How do you hold on to a protein surface that asks for two kinds of chemistry at once? At this site on the Staphylococcus competence protein ComK, a strand region exposes backbone groups that can form hydrogen bonds, while the helix beside it mixes aromatic, aliphatic and polar side chains. A binder has to displace water from both and repay the cost. Let me take you through a ranked series of mutants of an 83-residue helical minibinder. Every structure here was predicted, and every verdict on binding was computed from those models, not measured.

Here is the target: MHSSANILYLHTQKSTQTKTLCQHLNHYYIYPTTPYNVVKYLLEINNKSLTVQLKHAKAMLKINKLVPIFIHDTLILFPLKPKRAPIQYYINAHSISGVKTKGSASIIQFNNSQFLTIDEPYHLILKKWQESIVLIHLFKQTYN

And here is the starting binder: MKEKDFNEEEKKVVKMLRDFSKDLSDRYKNLKKQTGDPEFLNNDKKEIREIQKMVAKKIKGQSPKVIKFAKELFKEVEKVMKQ

Predicted structure:
Amino acid sequence: MHSSANILYLHTQKSTQTKTLCQHLNHYYIYPTTPYNVVKYLLEINNKSLTVQLKHAKAMLKINKLVPIFIHDTLILFPLKPKRAPIQYYINAHSISGVKTKGSASIIQFNNSQFLTIDEPYHLILKKWQESIVLIHLFKQTYN
Amino acid sequence: MKEKDFNEEEKKVVKMLRDFSKDLSDRYKNLKKQTGDPEFLNNDKKEIREIQKMVAKKIKGQSPKVIKFAKELFKEVEKVMKQ
């Protein structure tokens, strides 16, 4: 399993304990913890800290909520709900090919032509996708 | 324009703009290969234009040379989207 490569999204899996489905291009993995903790883990194995990445992203994007998290050049995870929400998605902006509406929900198409229907407003998905794409290039400018 | 036409500080921004422009063009081209759905394609065009507005806002303090270079890159992306 490629732990941080080819991730499409993280999604809360409700059971007796909170778990996280990590969807990759060709497989998935279930983490025995919250999506927030998975994001922390993915940052740690890439030699980064969540506190530092949040501080930089907030400053670069001038936002305070639902902050996209840069992990590496092909993995930028943006949240759709506050940290403590019982059900959470983190979407890899790098893996998004397109987004369209489905009533009050959204359909995301990924680079491998897979679709994800998310019960979130279209404008939220697009705003977070925009922020994440800009953030990738801002981190490259500053860090490299 | 070539990178040597820019000072060291400008070169960083110019590189970011080139990478950014290429990324946007590539994303649109890839989406067009994946789907004929006009809603996906039209939404992507709108988003790319909004992203370019965000970048234009971020570079307002840059030299006239850098701003002109950014505008030329925005036009190149627009040509890709019109194909």

Each mutant carried one change to the best design so far, which I will call the template, and was judged against it. The changes were always in the binder.

We begin in the loop between the binder's first two helices. When T35L was modeled, the predicted complex was greatly destabilized. The threonine had only grazed target Q109, yet with leucine the binder could not be placed reliably. So slight a contact does not explain so large a loss.

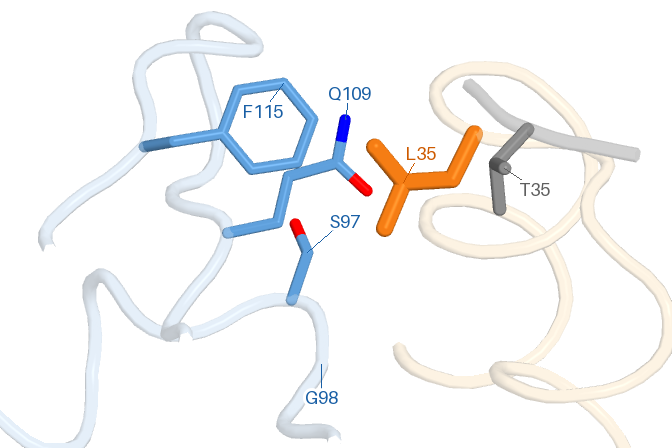
T35L laid onto the template's pose near target S97, G98, Q109 and F115, with the old side chain in gray, the new one in orange and target residues in blue. Here and below, any dashes link polar atoms that lie close in one sampled model; only those that persist from model to model count as bonds in the text.

The consequence of E50D, in the second helix, was essentially preserved binding in the prediction. Glutamate had just brushed target Q130, and aspartate, with the same charge on a shorter arm, did likewise. Binder M54 lost its packing against target V134 at no apparent cost. The template stayed as it was.

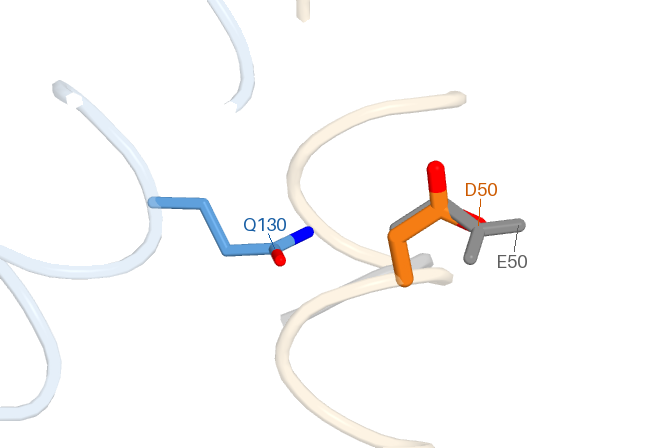
E50D beside target Q130.

With M16Y, predicted binding came out far weaker than for the template. This methionine, in the first helix, had rested against target H137 and Q141, and the tyrosine mutant found no dependable binding position. Perhaps a flexible thioether could settle against those residues in a way that a broad, rigid ring could not.

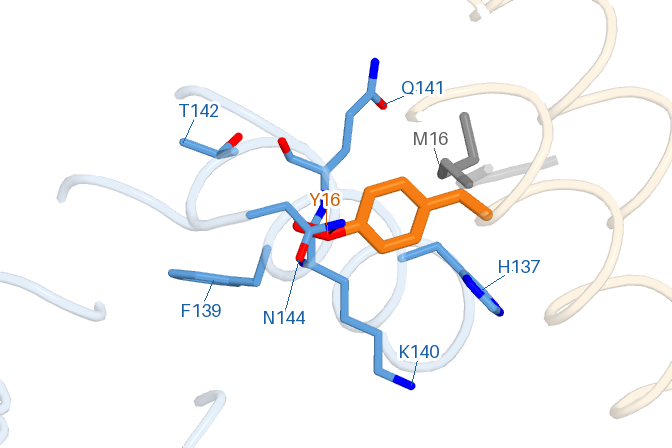
M16Y with target H137, Q141 and their neighbors.

When F40N was modeled, the complex was predicted to be less stable. From the second helix, the phenylalanine had covered a patch of target strand made of G98, V99, K100, Q109 and F115. Asparagine left the binder's placement uncertain, presumably because a small polar amide cannot replace that much nonpolar surface.

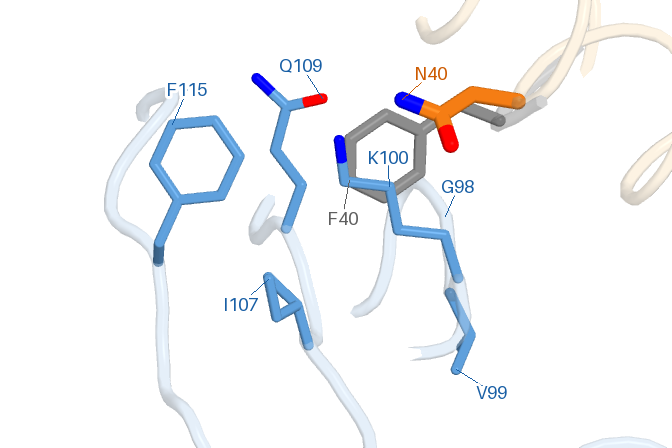
F40N laid onto the template's pose among target G98, V99, K100, I107, Q109 and F115.

Back on the first helix, R27I brought sharply weakened predicted binding. Notice that the arginine had been doing different jobs at once, hydrogen bonding to the backbone of target I96 while lying against target I133. Isoleucine has neither the reach nor a side-chain donor, which may be why no convincing complex emerged.

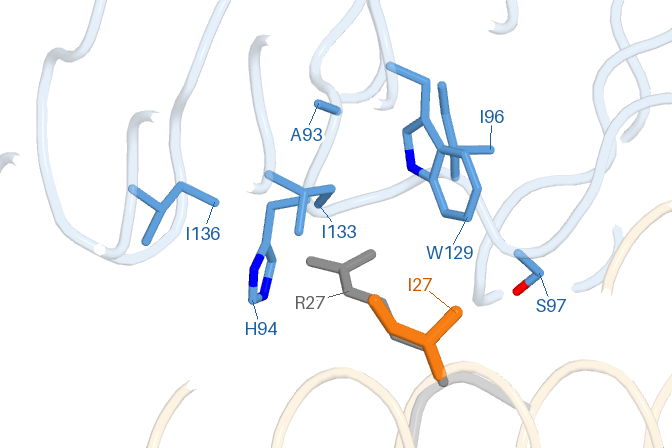
R27I near target H94, I96, W129 and I133.

With I51A, in the second helix, computed binding came out far stronger than for the template. Isoleucine had pressed against target Q130 and I133, whereas alanine only skimmed Q130 and V134. But look at the neighbors: binder E50 now packed against target Q130, and binder V55 against target V134. My reading is that the branched side chain had been a spacer, and trimming it let the helices fit together better. The gain came even though hydrogen bonds were lost from binder R27 to target I96 and from binder E47 to target Q130. This mutant became the template.

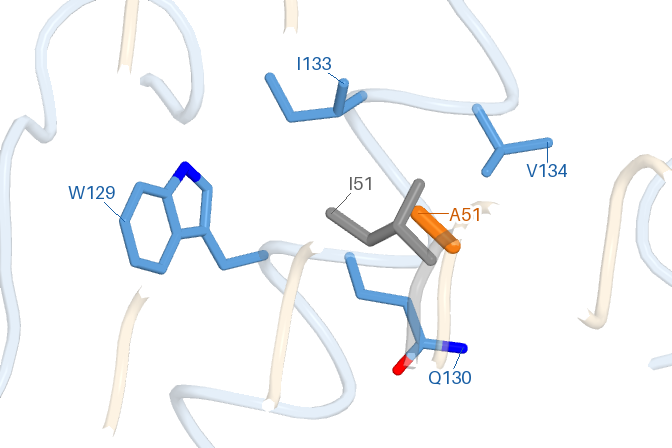
I51A facing target W129, Q130, I133 and V134.

When E47F was modeled on that background, the predicted complex was greatly stabilized. One helical turn from position 51, the glutamate had lain against target W129 and Q130. Phenylalanine kept those partners and reached I133 as well. Burying a carboxylate is costly, so a hydrophobic ring probably suited this largely nonpolar patch better. Meanwhile, binder R27 gained hydrogen bonds to the backbone of target H94 and I96. The template now carried I51A+E47F.

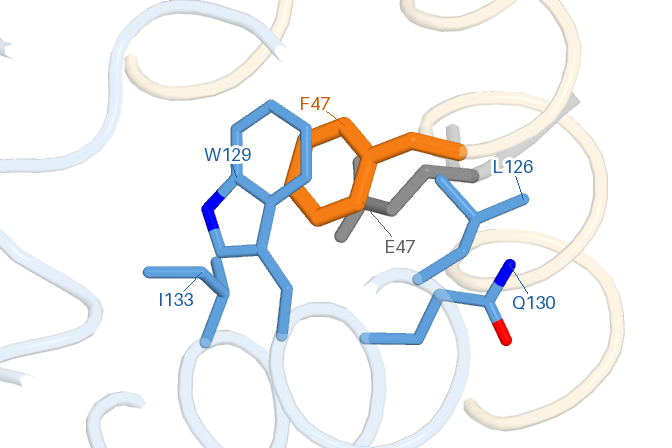
E47F with target L126, W129, Q130 and I133.

The consequence of N43F, another turn back along that helix, was much weaker predicted binding. Asparagine had hydrogen bonded to the backbone of target V99 and leaned on Y122. The ring gave up that bond and lay against target K100, T101 and Y122. Binder F47 picked up target L126, but binder Q34 lost its packing on target Q109 and its hydrogen bonds to S113 and the F110 backbone. The extra bulk seems to have disturbed polar contacts some distance away.

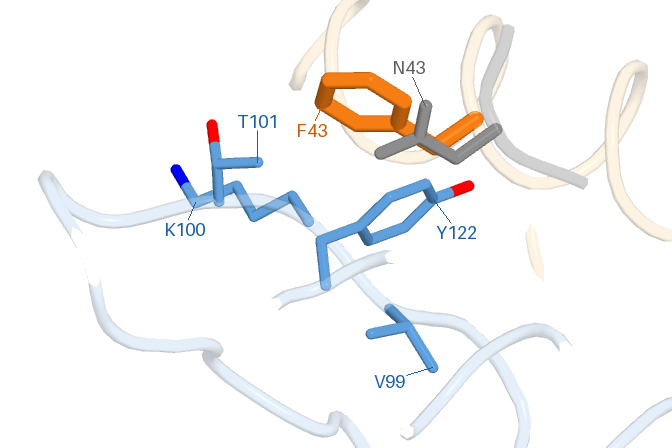
N43F beside target V99, K100, T101 and Y122.

With F20K, modeled binding fell far below that of the template. This first-helix phenylalanine had sat against target H137, and the lysine mutant had no trustworthy placement. A flexible, positively charged chain was probably a poor substitute for a flat ring next to the histidine.

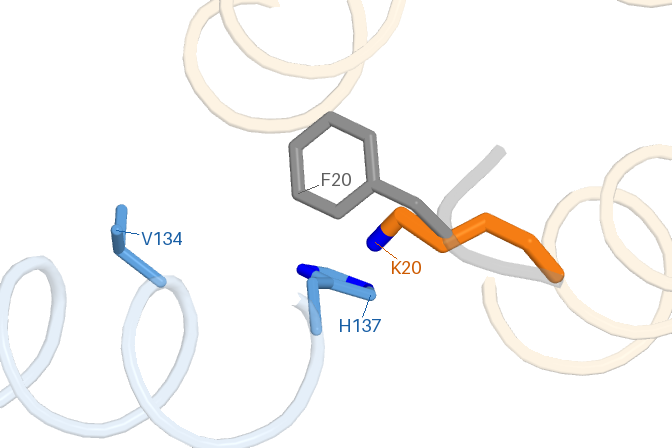
F20K near target V134 and H137.

When N43V was modeled, the predicted stability of the complex was about unchanged. Valine could not make asparagine's hydrogen bond to the target V99 backbone, but it packed against V99, Y122 and L126, and binder F47 also reached target L126. Compact hydrophobic packing apparently made up for the bond, which suggests that phenylalanine's trouble here had been its size. The template kept N43.

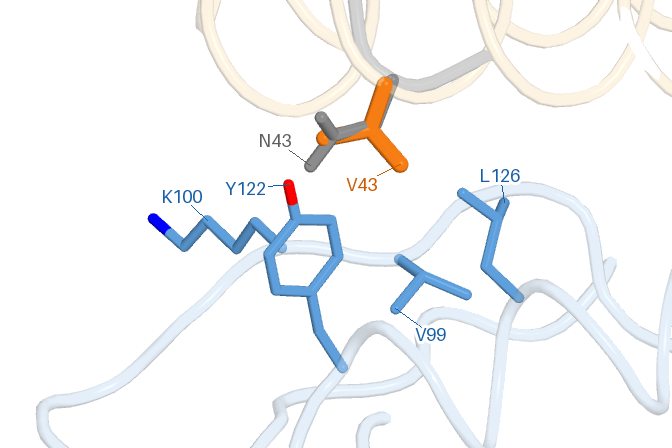
N43V with target V99, K100, Y122 and L126.

R27F resulted in severely weakened predicted binding. In this template the arginine had bonded to the backbone of target H94 and I96 while resting on I133. With phenylalanine, the model could not settle on a binding position. An aromatic and an aliphatic replacement had now both fared badly, so hydrophobic contact alone seemed insufficient here.

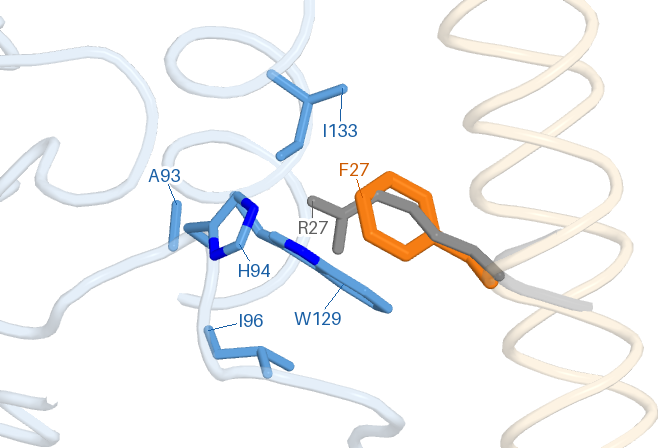
R27F among target A93, H94, I96, W129 and I133.

With D23L, in the first helix, predicted binding came out much weaker than for the template. Aspartate had both touched target H137 and hydrogen bonded to it. Leucine kept the touch and added target I133, but lost the bond. There was new packing elsewhere too, from binder F20 to target I133 and from binder F47 to target L126. However, binder R27 shifted onto target W129, abandoning I133 and the backbone of H94 and I96. The added nonpolar contact apparently did not pay for the polar interactions it displaced.

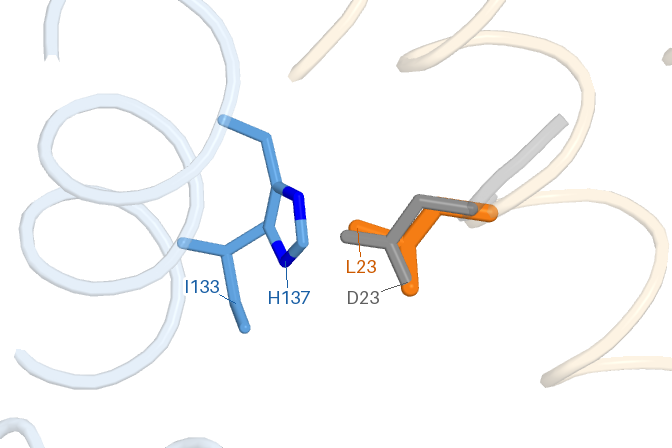
D23L beside target I133 and H137.

When F47M was modeled, the complex was predicted to be about as stable as before. Methionine covered target W129, Q130 and I133, as the ring had, and added L126, while binder D44 came to rest against target W129. I take this to mean that position 47 called for a sizable hydrophobic group, though not necessarily an aromatic one. F47 stayed in the template.

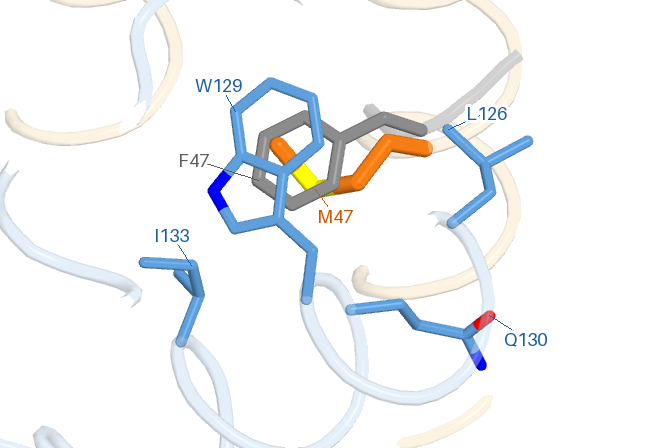
F47M against target L126, W129, Q130 and I133.

The consequence of A51F was a large loss of predicted binding. Where alanine had hardly met the target, phenylalanine pressed on Q130, I133 and V134, and the contacts of the binder's first helix were rearranged. Binder R27 traded the backbone of target H94 and I96 for that of S97, and binder D23 stopped packing against target H137. A new hydrogen bond from the binder's K12 backbone to target Q141 did not rescue it, nor did packing of binder F20 on target I133. As with isoleucine, bulk here probably spoiled the fit between the helices.

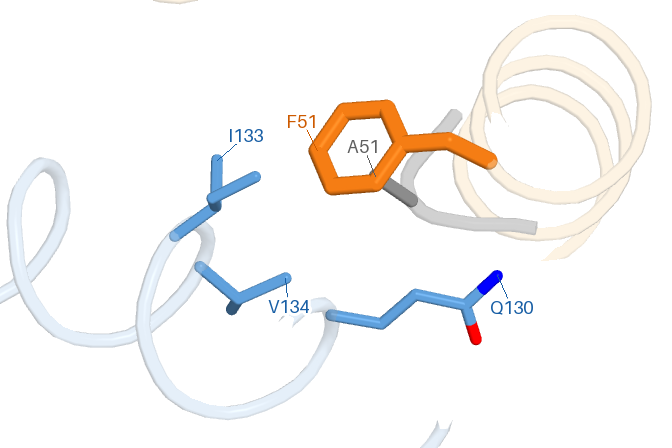
A51F facing target Q130, I133 and V134.

With E50D, now on the I51A+E47F background, computed binding came out about equal to the template's. Either acid packed against target Q130, so the exact length seemed to matter little. Binder F20 gained contact with target V134, and binder F47 with target L126, without a clear benefit. E50 was retained.

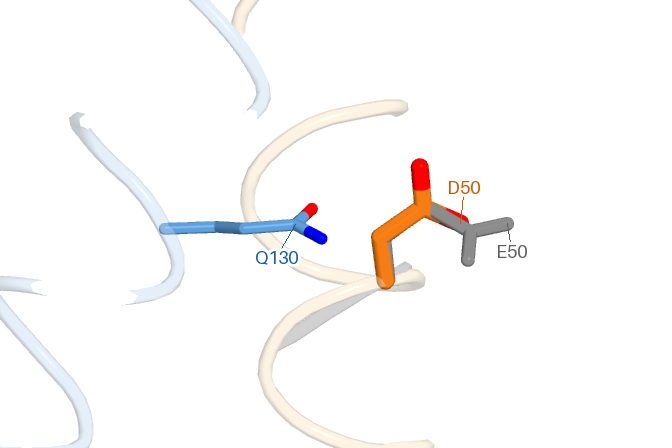
E50D and target Q130 in close-up.

When D44E was modeled, the predicted complex was essentially unaffected. At this second-helix position, aspartate and glutamate alike only grazed target S97, G98 and W129, so the extra methylene found little to do. Binder F47 again picked up target L126, and the change was not carried forward.

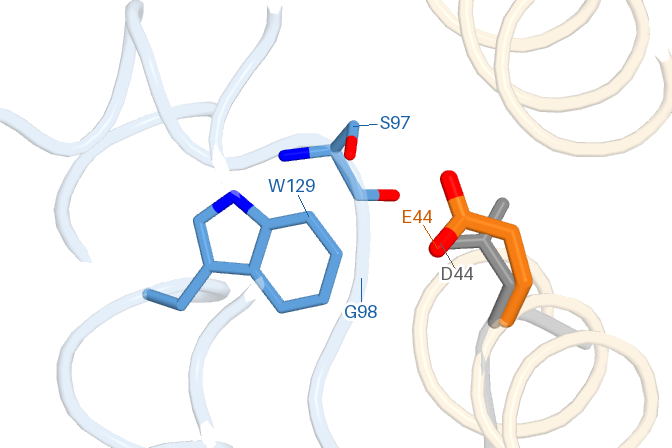
D44E near target S97, G98 and W129.

F20N led to greatly weakened binding in the prediction. The ring that had rested on target H137 was gone, and the binder could no longer be positioned with any certainty. Since a neutral amide fared badly just as lysine had, the likely common cause was the loss of the large nonpolar face.

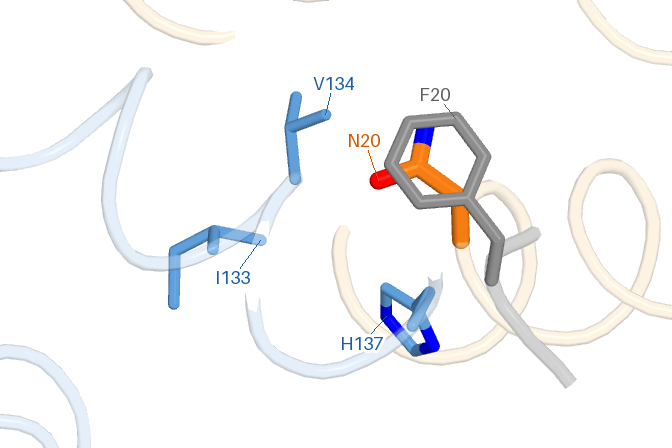
F20N with target I133, V134 and H137.

With D23P, predicted binding came out far weaker than for the template, and no reliable arrangement of the two proteins appeared. Proline removed the carboxylate that had hydrogen bonded to target H137. It also lacks the backbone amide hydrogen that a helix depends on, so it may have distorted the first helix as well.

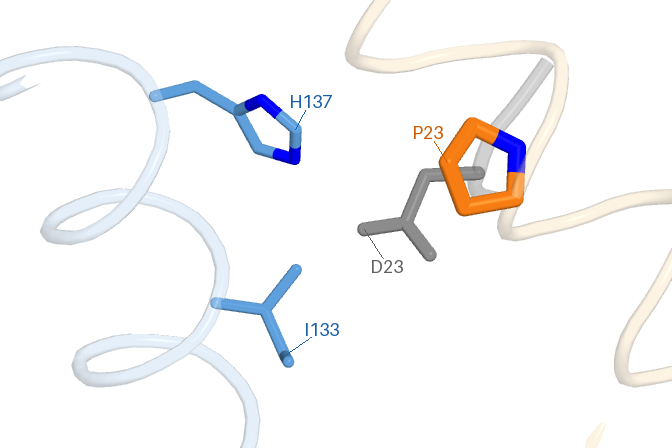
D23P beside target I133 and H137.

That left I51A+E47F as the best design overall, with a confidently modeled interface and predicted binding far stronger than at the start.

Here is its sequence: MKEKDFNEEEKKVVKMLRDFSKDLSDRYKNLKKQTGDPEFLNNDKKFIREAQKMVAKKIKGQSPKVIKFAKELFKEVEKVMKQ

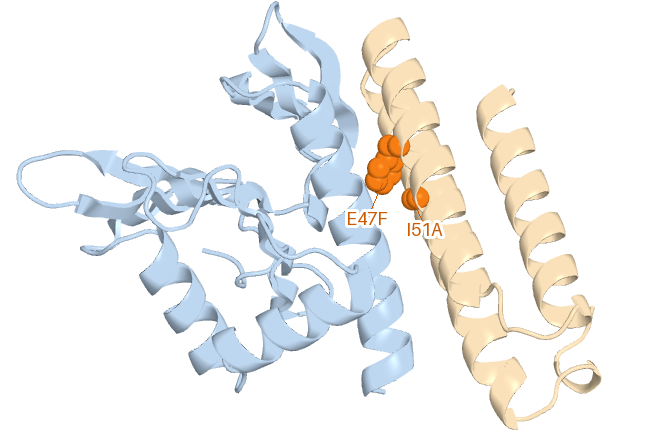
The whole final complex, with the target in pale blue, the binder in pale orange and the side chains changed by I51A+E47F as orange spheres.

So what does this target want from a binder? Against its helix, the predictions favor a sizable hydrophobic side chain at binder position 47, phenylalanine or methionine, to cover target W129, Q130 and I133. One turn away, at position 51, they favor something as small as alanine. On the binder's first helix, they favor a flexible M16 and an aromatic F20 around target H137, D23 hydrogen bonding to that histidine, and a long donor, R27, within reach of the target backbone at H94 and I96.

Over the target's strands, they favor the broad ring of binder F40 and a compact residue at position 43, either asparagine or valine. Binder Q34, D37 and E39 supplied polar contacts there, including a salt bridge from D37 to target K100, although no mutant tested them. Binder positions 44 and 50 accepted either acid.

The predictions argue against bulk at binder positions 43 and 51, tyrosine at 16, leucine at loop position 35, polar replacements for the rings at 20 and 40, and nonpolar replacements, proline at 23 among them, for the hydrogen-bonding residues at 23 and 27. Extra contact was no guarantee of a better prediction here, and the side chains to prefer are those that suit their own patch while leaving their neighbors room to reach theirs.